# Side-chain swaps in a minibinder against prefoldin subunit 6

The surface this binder covered on prefoldin subunit 6, from Chattonellaceae, combined a helical face of charged and hydrophobic residues with the neighbouring strands and loops. The 70-residue binder met it with two helices, a loop and a short strand. Every structure here was computed, and every effect came from a prediction model's rating of the interface, with nothing measured.

Target: MAEMKEQVDKEFENYKSINSDLQELMFKRQQFYSSANENGMVAQELDLLADDAQVFKMLGPVLIKQDLAEAKDNVTKRLDFIQDQMKNCQEAIEGKQKQQAEVVEKIQKMQQAMQATAAAEAQKTYAEIANSAADEDS

Starting binder: SDDDDEEEEEEAARLLRELAARIEEAARRGEVDPDFANILVIYVGPGGLAAAIRRAFRFLPRVVEARARQ

Modelled complex:
Amino acid sequence: MAEMKEQVDKEFENYKSINSDLQELMFKRQQFYSSANENGMVAQELDLLADDAQVFKMLGPVLIKQDLAEAKDNVTKRLDFIQDQMKNCQEAIEGKQKQQAEVVEKIQKMQQAMQATAAAEAQKTYAEIANSAADEDS
Amino acid sequence: SDDDDEEEEEEAARLLRELAARIEEAARRGEVDPDFANILVIYVGPGGLAAAIRRAFRFLPRVVEARARQ
Repeated sequence: MAEMKEQVDKEFENYKSINSDLQELMFKRQQFYSSANENGMVAQELDLLADDAQVFKMLGPVLIKQDLAEAKDNVTKRLDFIQDQMKNCQEAIEGKQKQQAEVVEKIQKMQQAMQATAAAEAQKTYAEIANSAADEDS
Repeated sequence: SDDDDEEEEEEAARLLRELAARIEEAARRGEVDPDFANILVIYVGPGGLAAAIRRAFRFLPRVVEARARQ
């Protein structure tokens, strides 16, 4: 009983660790989603421009001339990178969720075993009391 | 070389400093991606540089609003 409770406590700490990792991954996923949306809005603006449009990149309070084709390529590469990062993040989330489900199932089985042991001991005690009462009446 | 041309260039420089400050503040508040200033592209059309920067001033609130809706 004490050893099984220690194992349950260790698995609960494992659950907490997995949950913390999940919260961090979900935060990263939201950051990537926001970045993808912002880059997508810029890409839409660039797609509306004539091929000879003059474009500039901001560097603080300074504008740096940039080739339009290069600007479009850079946004596309950033979007591709962000999408790959989101995919990796989602796969990690799904992996952690699977691990968490396994830990929860393990804890539930341990708790059921502890309840079964306690019920068996209670039944044995009840049988002993009933036998003692019968012996006294005899 | 006209007074109008010089005045327009000084207006554009002032607007650009204001835009940069606005983006920096928005990033500090988490209203846009910290790297948004690196993403933003200014394009110059018939209205010249000042008009291009004014367009970016109208674009920024759209980005902030889109992020807030997530």

Each mutant carried one swap and was compared with the baseline, the best design up to that point.

## Along the target's strand

The first mutant had threonine in place of Val41, a binder residue that rested on target Leu46 and Val55. It ranked lower. Threonine reached the same pair, while binder Ile42 lost touch with target Leu63. The two side chains are similar in shape, so the likely cost was putting a hydroxyl in a greasy spot.

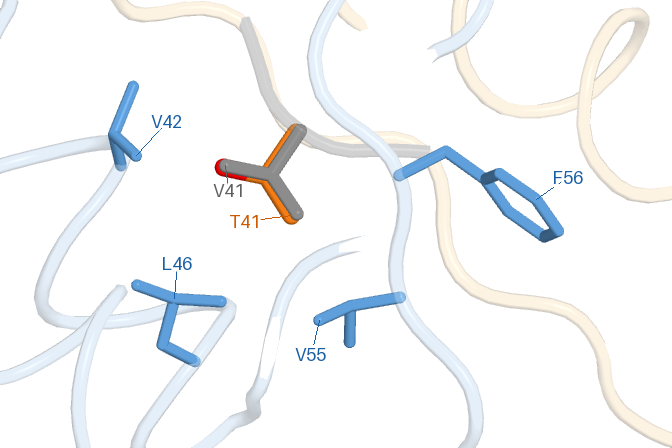
Threonine in place of Val41 near target Leu46 and Val55, with the old side chain gray, the new one orange and target residues blue. The close-ups each come from a single predicted structure, whose polar contacts are dashed; the description keeps to bonds found in a majority of the models.

Leucine in place of Tyr43 changed a strand residue that lay against target Leu49. The result was a poorer predicted binder. Leucine kept that contact and added target Ala53, so the contacts alone did not explain the drop; tyrosine may have suited the strand better.

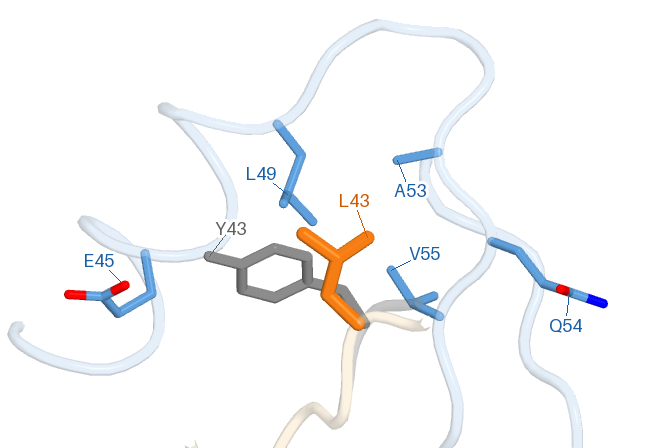
Leucine in place of Tyr43, beside target Leu49 and Ala53.

Phenylalanine in place of Val41 revisited the spot on target Leu46 and Val55. The ranking hardly moved, and valine stayed. The ring gave up Val55 but touched target Val42, Leu46, Lys57, Ala71 and Val75. Together with the threonine result, this suggested that hydrophobic character mattered here more than size.

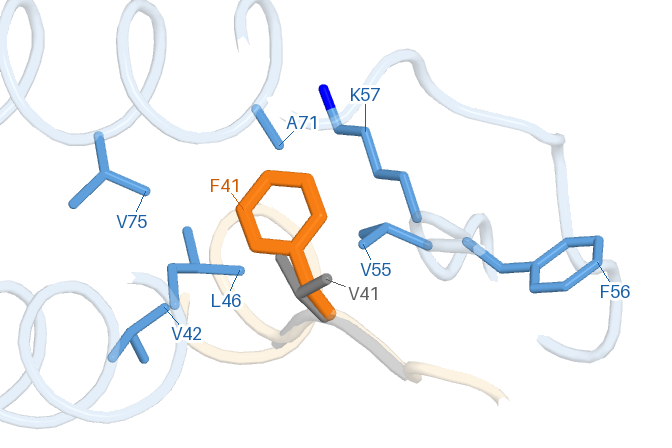
Phenylalanine in place of Val41, among target Val42, Leu46, Val55, Lys57, Ala71 and Val75.

## The binder's helices

Next came leucine in place of Ala20, which only grazed target Met58, Gly60 and Pro61 from the first helix. This mutant was superior by the score and became the baseline. Leucine settled against all three, although binder Leu19 let go of Met58. The longer side chain probably filled a nonpolar gap that alanine had left open.

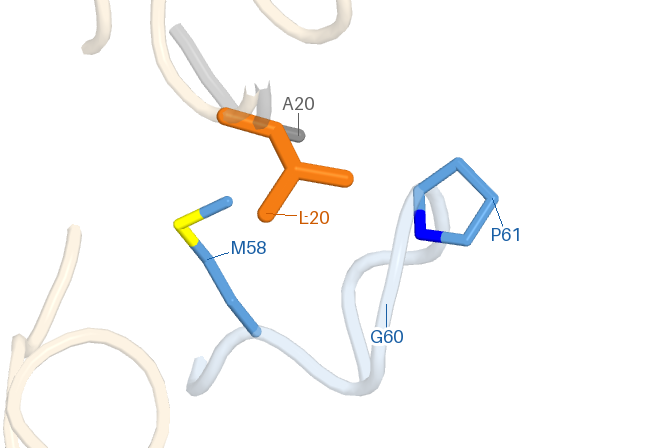
Leucine in place of Ala20, facing target Met58, Gly60 and Pro61.

In the second helix, asparagine in place of Phe59 removed a ring that covered target Met41, Val42 and Glu45. The predicted effect was strongly negative, and the model could no longer place the binder reliably. A small polar amide presumably could not replace that broad hydrophobic contact.

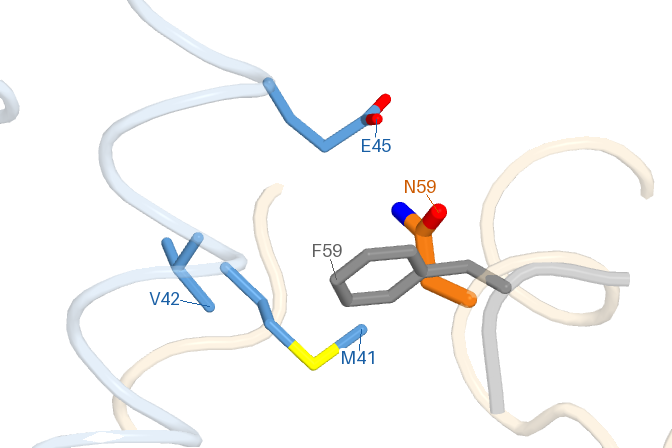
Asparagine in place of Phe59, overlaid on the earlier pose near target Met41, Val42 and Glu45.

Tryptophan in place of Arg67 altered the binder's salt-bridge partner for target Glu38. It ranked far lower, with no dependable docking arrangement to inspect. The charge was gone, but the bulky, rigid indole may simply have fitted badly against the target helix.

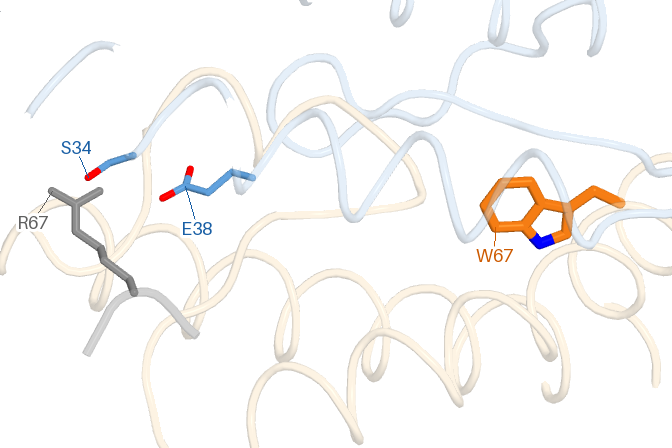
Tryptophan in place of Arg67, overlaid on the earlier pose beside target Ser34 and Glu38.

Binder Arg62 formed a salt bridge with target Glu45. With leucine in place of Arg62, the design was a much poorer predicted binder. Leucine only brushed target Met41, so the ion pair had apparently been traded for almost nothing.

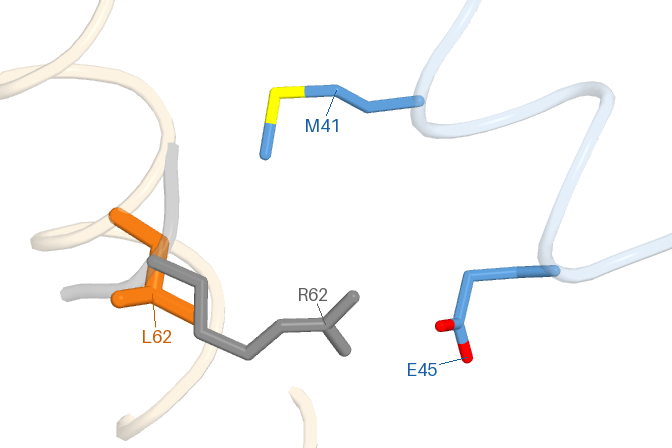
Leucine in place of Arg62, with target Met41 and Glu45.

Back on the first helix, lysine in place of Leu16 changed a residue nestled against target Met58 and Leu63. This mutant was far inferior by the score, and its position on the target was uncertain. Burying a charge among those hydrophobic side chains was the likely problem.

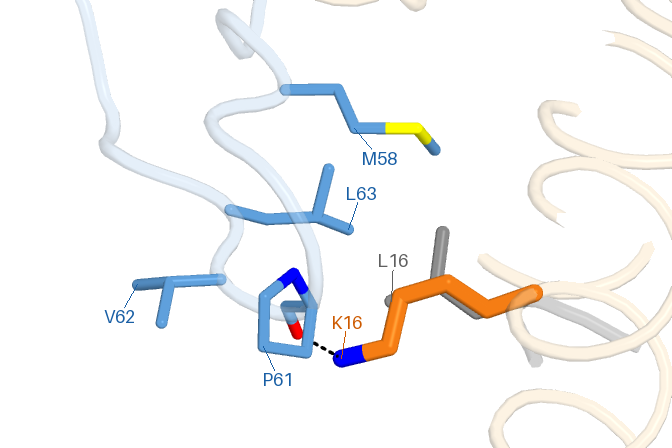
Lysine in place of Leu16, near target Met58, Pro61, Val62 and Leu63.

## The loop before the binder's strand

Threonine in place of Ile39 shortened a side chain that touched target Glu38, Asn39, Val42 and Arg78. The ranking fell sharply, and no trustworthy pose emerged. Isoleucine had probably anchored the loop by burying Val42 and the carbon portions of the polar residues around it, a job that the smaller, more polar threonine would do less well.

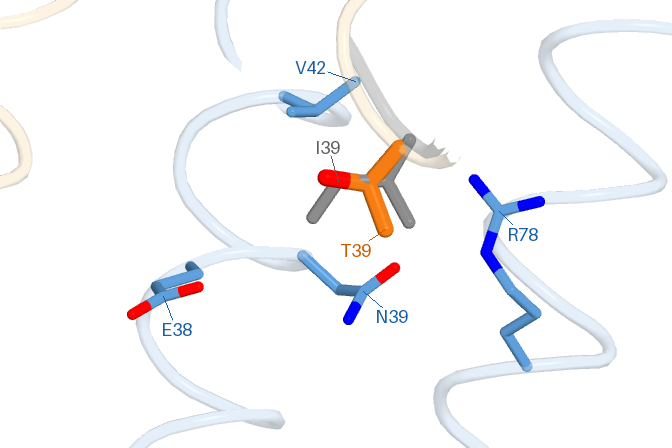
Threonine in place of Ile39, with target Glu38, Asn39, Val42 and Arg78.

Binder Asp33 hydrogen-bonded to target Ser35 and made a backbone hydrogen bond with target Glu38, whose negative charge lay close to its own. Serine in place of Asp33 had a positive predicted effect and joined Leu20 in the baseline. Serine dropped the Ser35 bond, kept the backbone bond and made another hydrogen bond to Glu38. Elsewhere, binder Arg67 gained a hydrogen bond to target Ser34, and binder Ile42 lost target Leu63. Turning a repulsion into a hydrogen bond was the most plausible source of the gain.

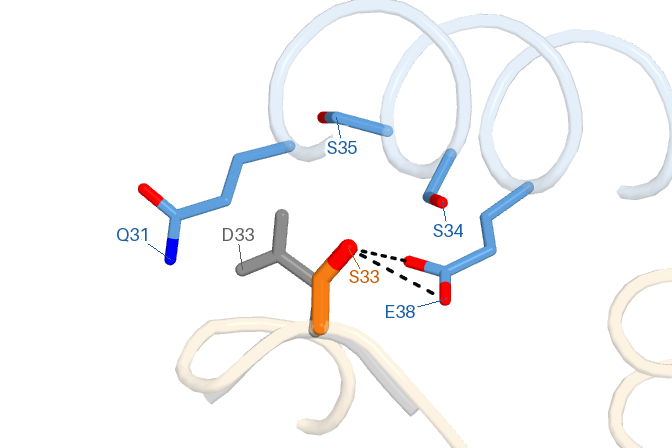
Serine in place of Asp33, near target Gln31, Ser34, Ser35 and Glu38.

Aspartate in place of Asn38 added a charge at a binder position that scarcely reached target Met58. The predicted effect was neutral, so asparagine remained. Aspartate only skimmed target Lys57, apparently too loosely for the opposite charges to help.

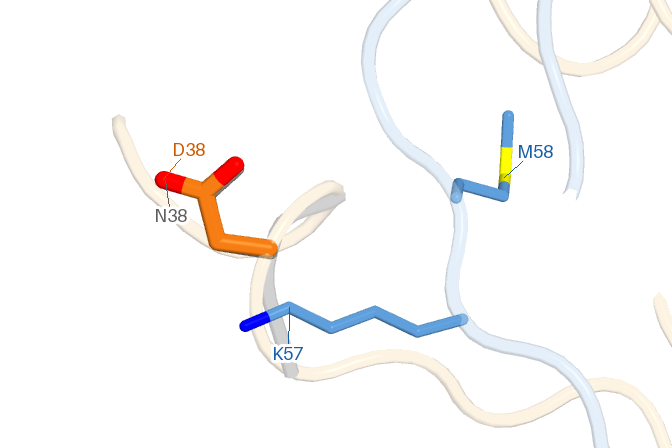
Aspartate in place of Asn38, beside target Lys57 and Met58.

The neighbouring alanine also made only glancing contact with target Met58. Valine in place of Ala37 ranked about level with the baseline and was not kept. Valine did lean on Met58, and binder Ile42 regained target Leu63, but these added contacts brought no clear benefit.

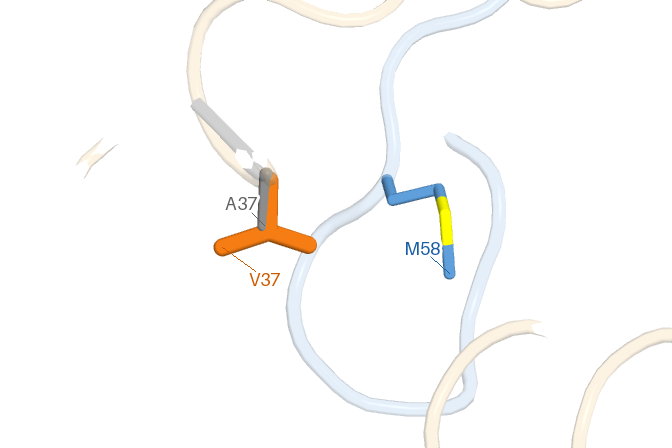
Valine in place of Ala37, next to target Met58.

## The second helix and the contacts around target Glu38

Glutamate in place of Pro61 changed a residue in the binder's second helix that had no consistent contact with the target. This was a better predicted binder, and it became the baseline. Glutamate made no consistent contact either, and binder Leu16 lost its contact with the target's own Pro61. The interface offered no explanation, though removing a proline, which lacks the amide hydrogen for helical hydrogen bonding, may have steadied the helix.

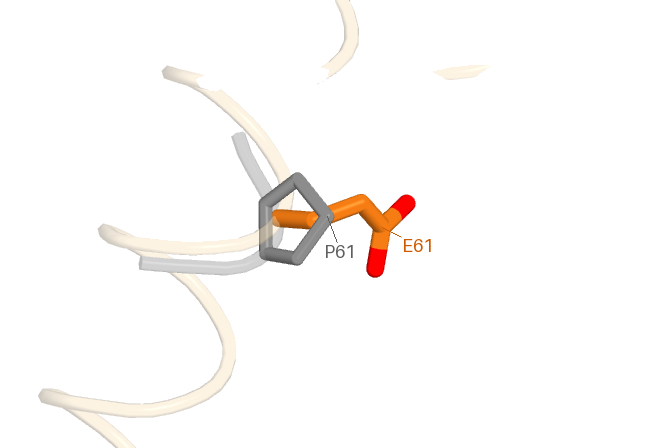
Glutamate in place of binder Pro61, with no target residue near enough to be drawn.

Asparagine in place of Phe36 took away a loop ring that lay along target Glu38. The predicted effect was large and negative. Asparagine still touched Glu38 and hydrogen-bonded to it and to target Asn39. Binder Leu19 regained target Met58, while binder Arg67 stopped pressing on target Ser34. The new hydrogen bonds seemed a poor exchange for the ring, which may also have shaped the loop.

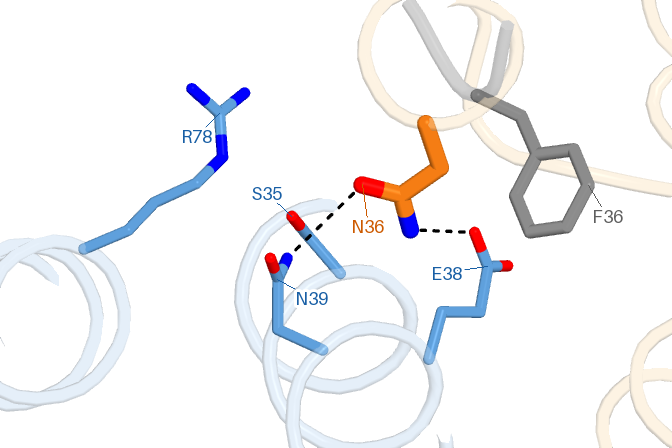
Asparagine in place of Phe36, with target Ser35, Glu38, Asn39 and Arg78.

Leucine in place of Val63 enlarged a side chain seated on target Glu38 and Met41. The mutant was inferior by the score. Leucine kept both partners, but binder Ala66, Arg67 and Gln70 lost close contact with target Met41, Ser34 and Tyr33, respectively. The extra bulk probably propped the end of the helix away from the target.

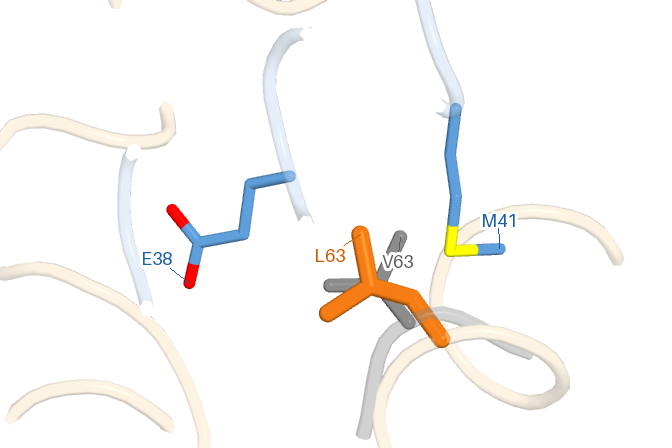
Leucine in place of Val63, against target Glu38 and Met41.

Leucine in place of Arg67 replaced a residue that by now touched and hydrogen-bonded to target Ser34, besides pairing with target Glu38. The score was essentially unchanged, and arginine stayed. Leucine lay against target Ser34, Asn37 and Glu38; binder Gln70 gained a hydrogen bond to Asn37, and binder Val63 lost Glu38. The salt bridge thus looked replaceable, at least in this baseline, which pointed to size or shape as tryptophan's earlier problem.

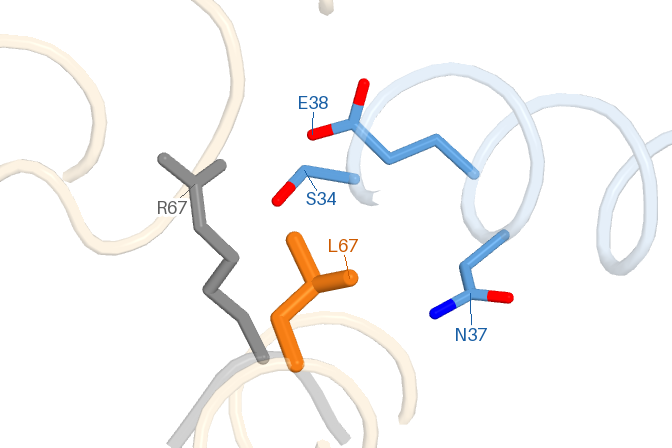
Leucine in place of Arg67, alongside target Ser34, Asn37 and Glu38.

## What this target wants from a binder

The best design carried leucine in place of Ala20, serine in place of Asp33 and glutamate in place of Pro61. It ranked far higher than the start, with a confidently predicted interface.

Final binder: SDDDDEEEEEEAARLLRELLARIEEAARRGEVSPDFANILVIYVGPGGLAAAIRRAFRFLERVVEARARQ

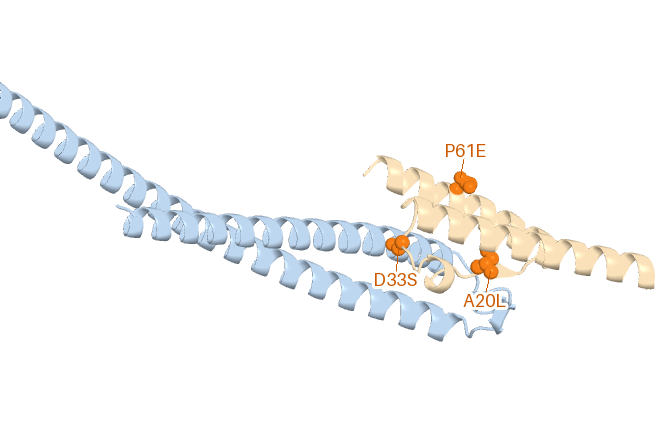
The final complex, with the target pale blue, the binder pale orange and the side chains that differ from the start as orange spheres.

The predictions favored hydrophobic anchors on both parts of the surface. Binder Leu16 and Leu20 covered the target patch from Met58 to Leu63, while binder Phe36, Ile39 and Phe59 lay on the target helix around Glu38, Met41 and Val42. Binder position 41 accepted valine or phenylalanine, and tyrosine was preferred to leucine at 43. Backbone hydrogen bonds from binder Ile42 and Val44 to target Phe56 and Gln54 joined the strands in both the starting and final models.

Among the polar contacts, the predictions favored arginine at binder position 62, opposite target Glu45, and a small neutral hydrogen-bonding residue at 33, beside target Glu38. Position 67 took arginine or leucine, and 61 did better with glutamate than proline. They disfavored polar replacements for the hydrophobic anchors, even with new hydrogen bonds, as well as an acid close to target Glu38, leucine's extra bulk at binder position 63 and tryptophan at 67.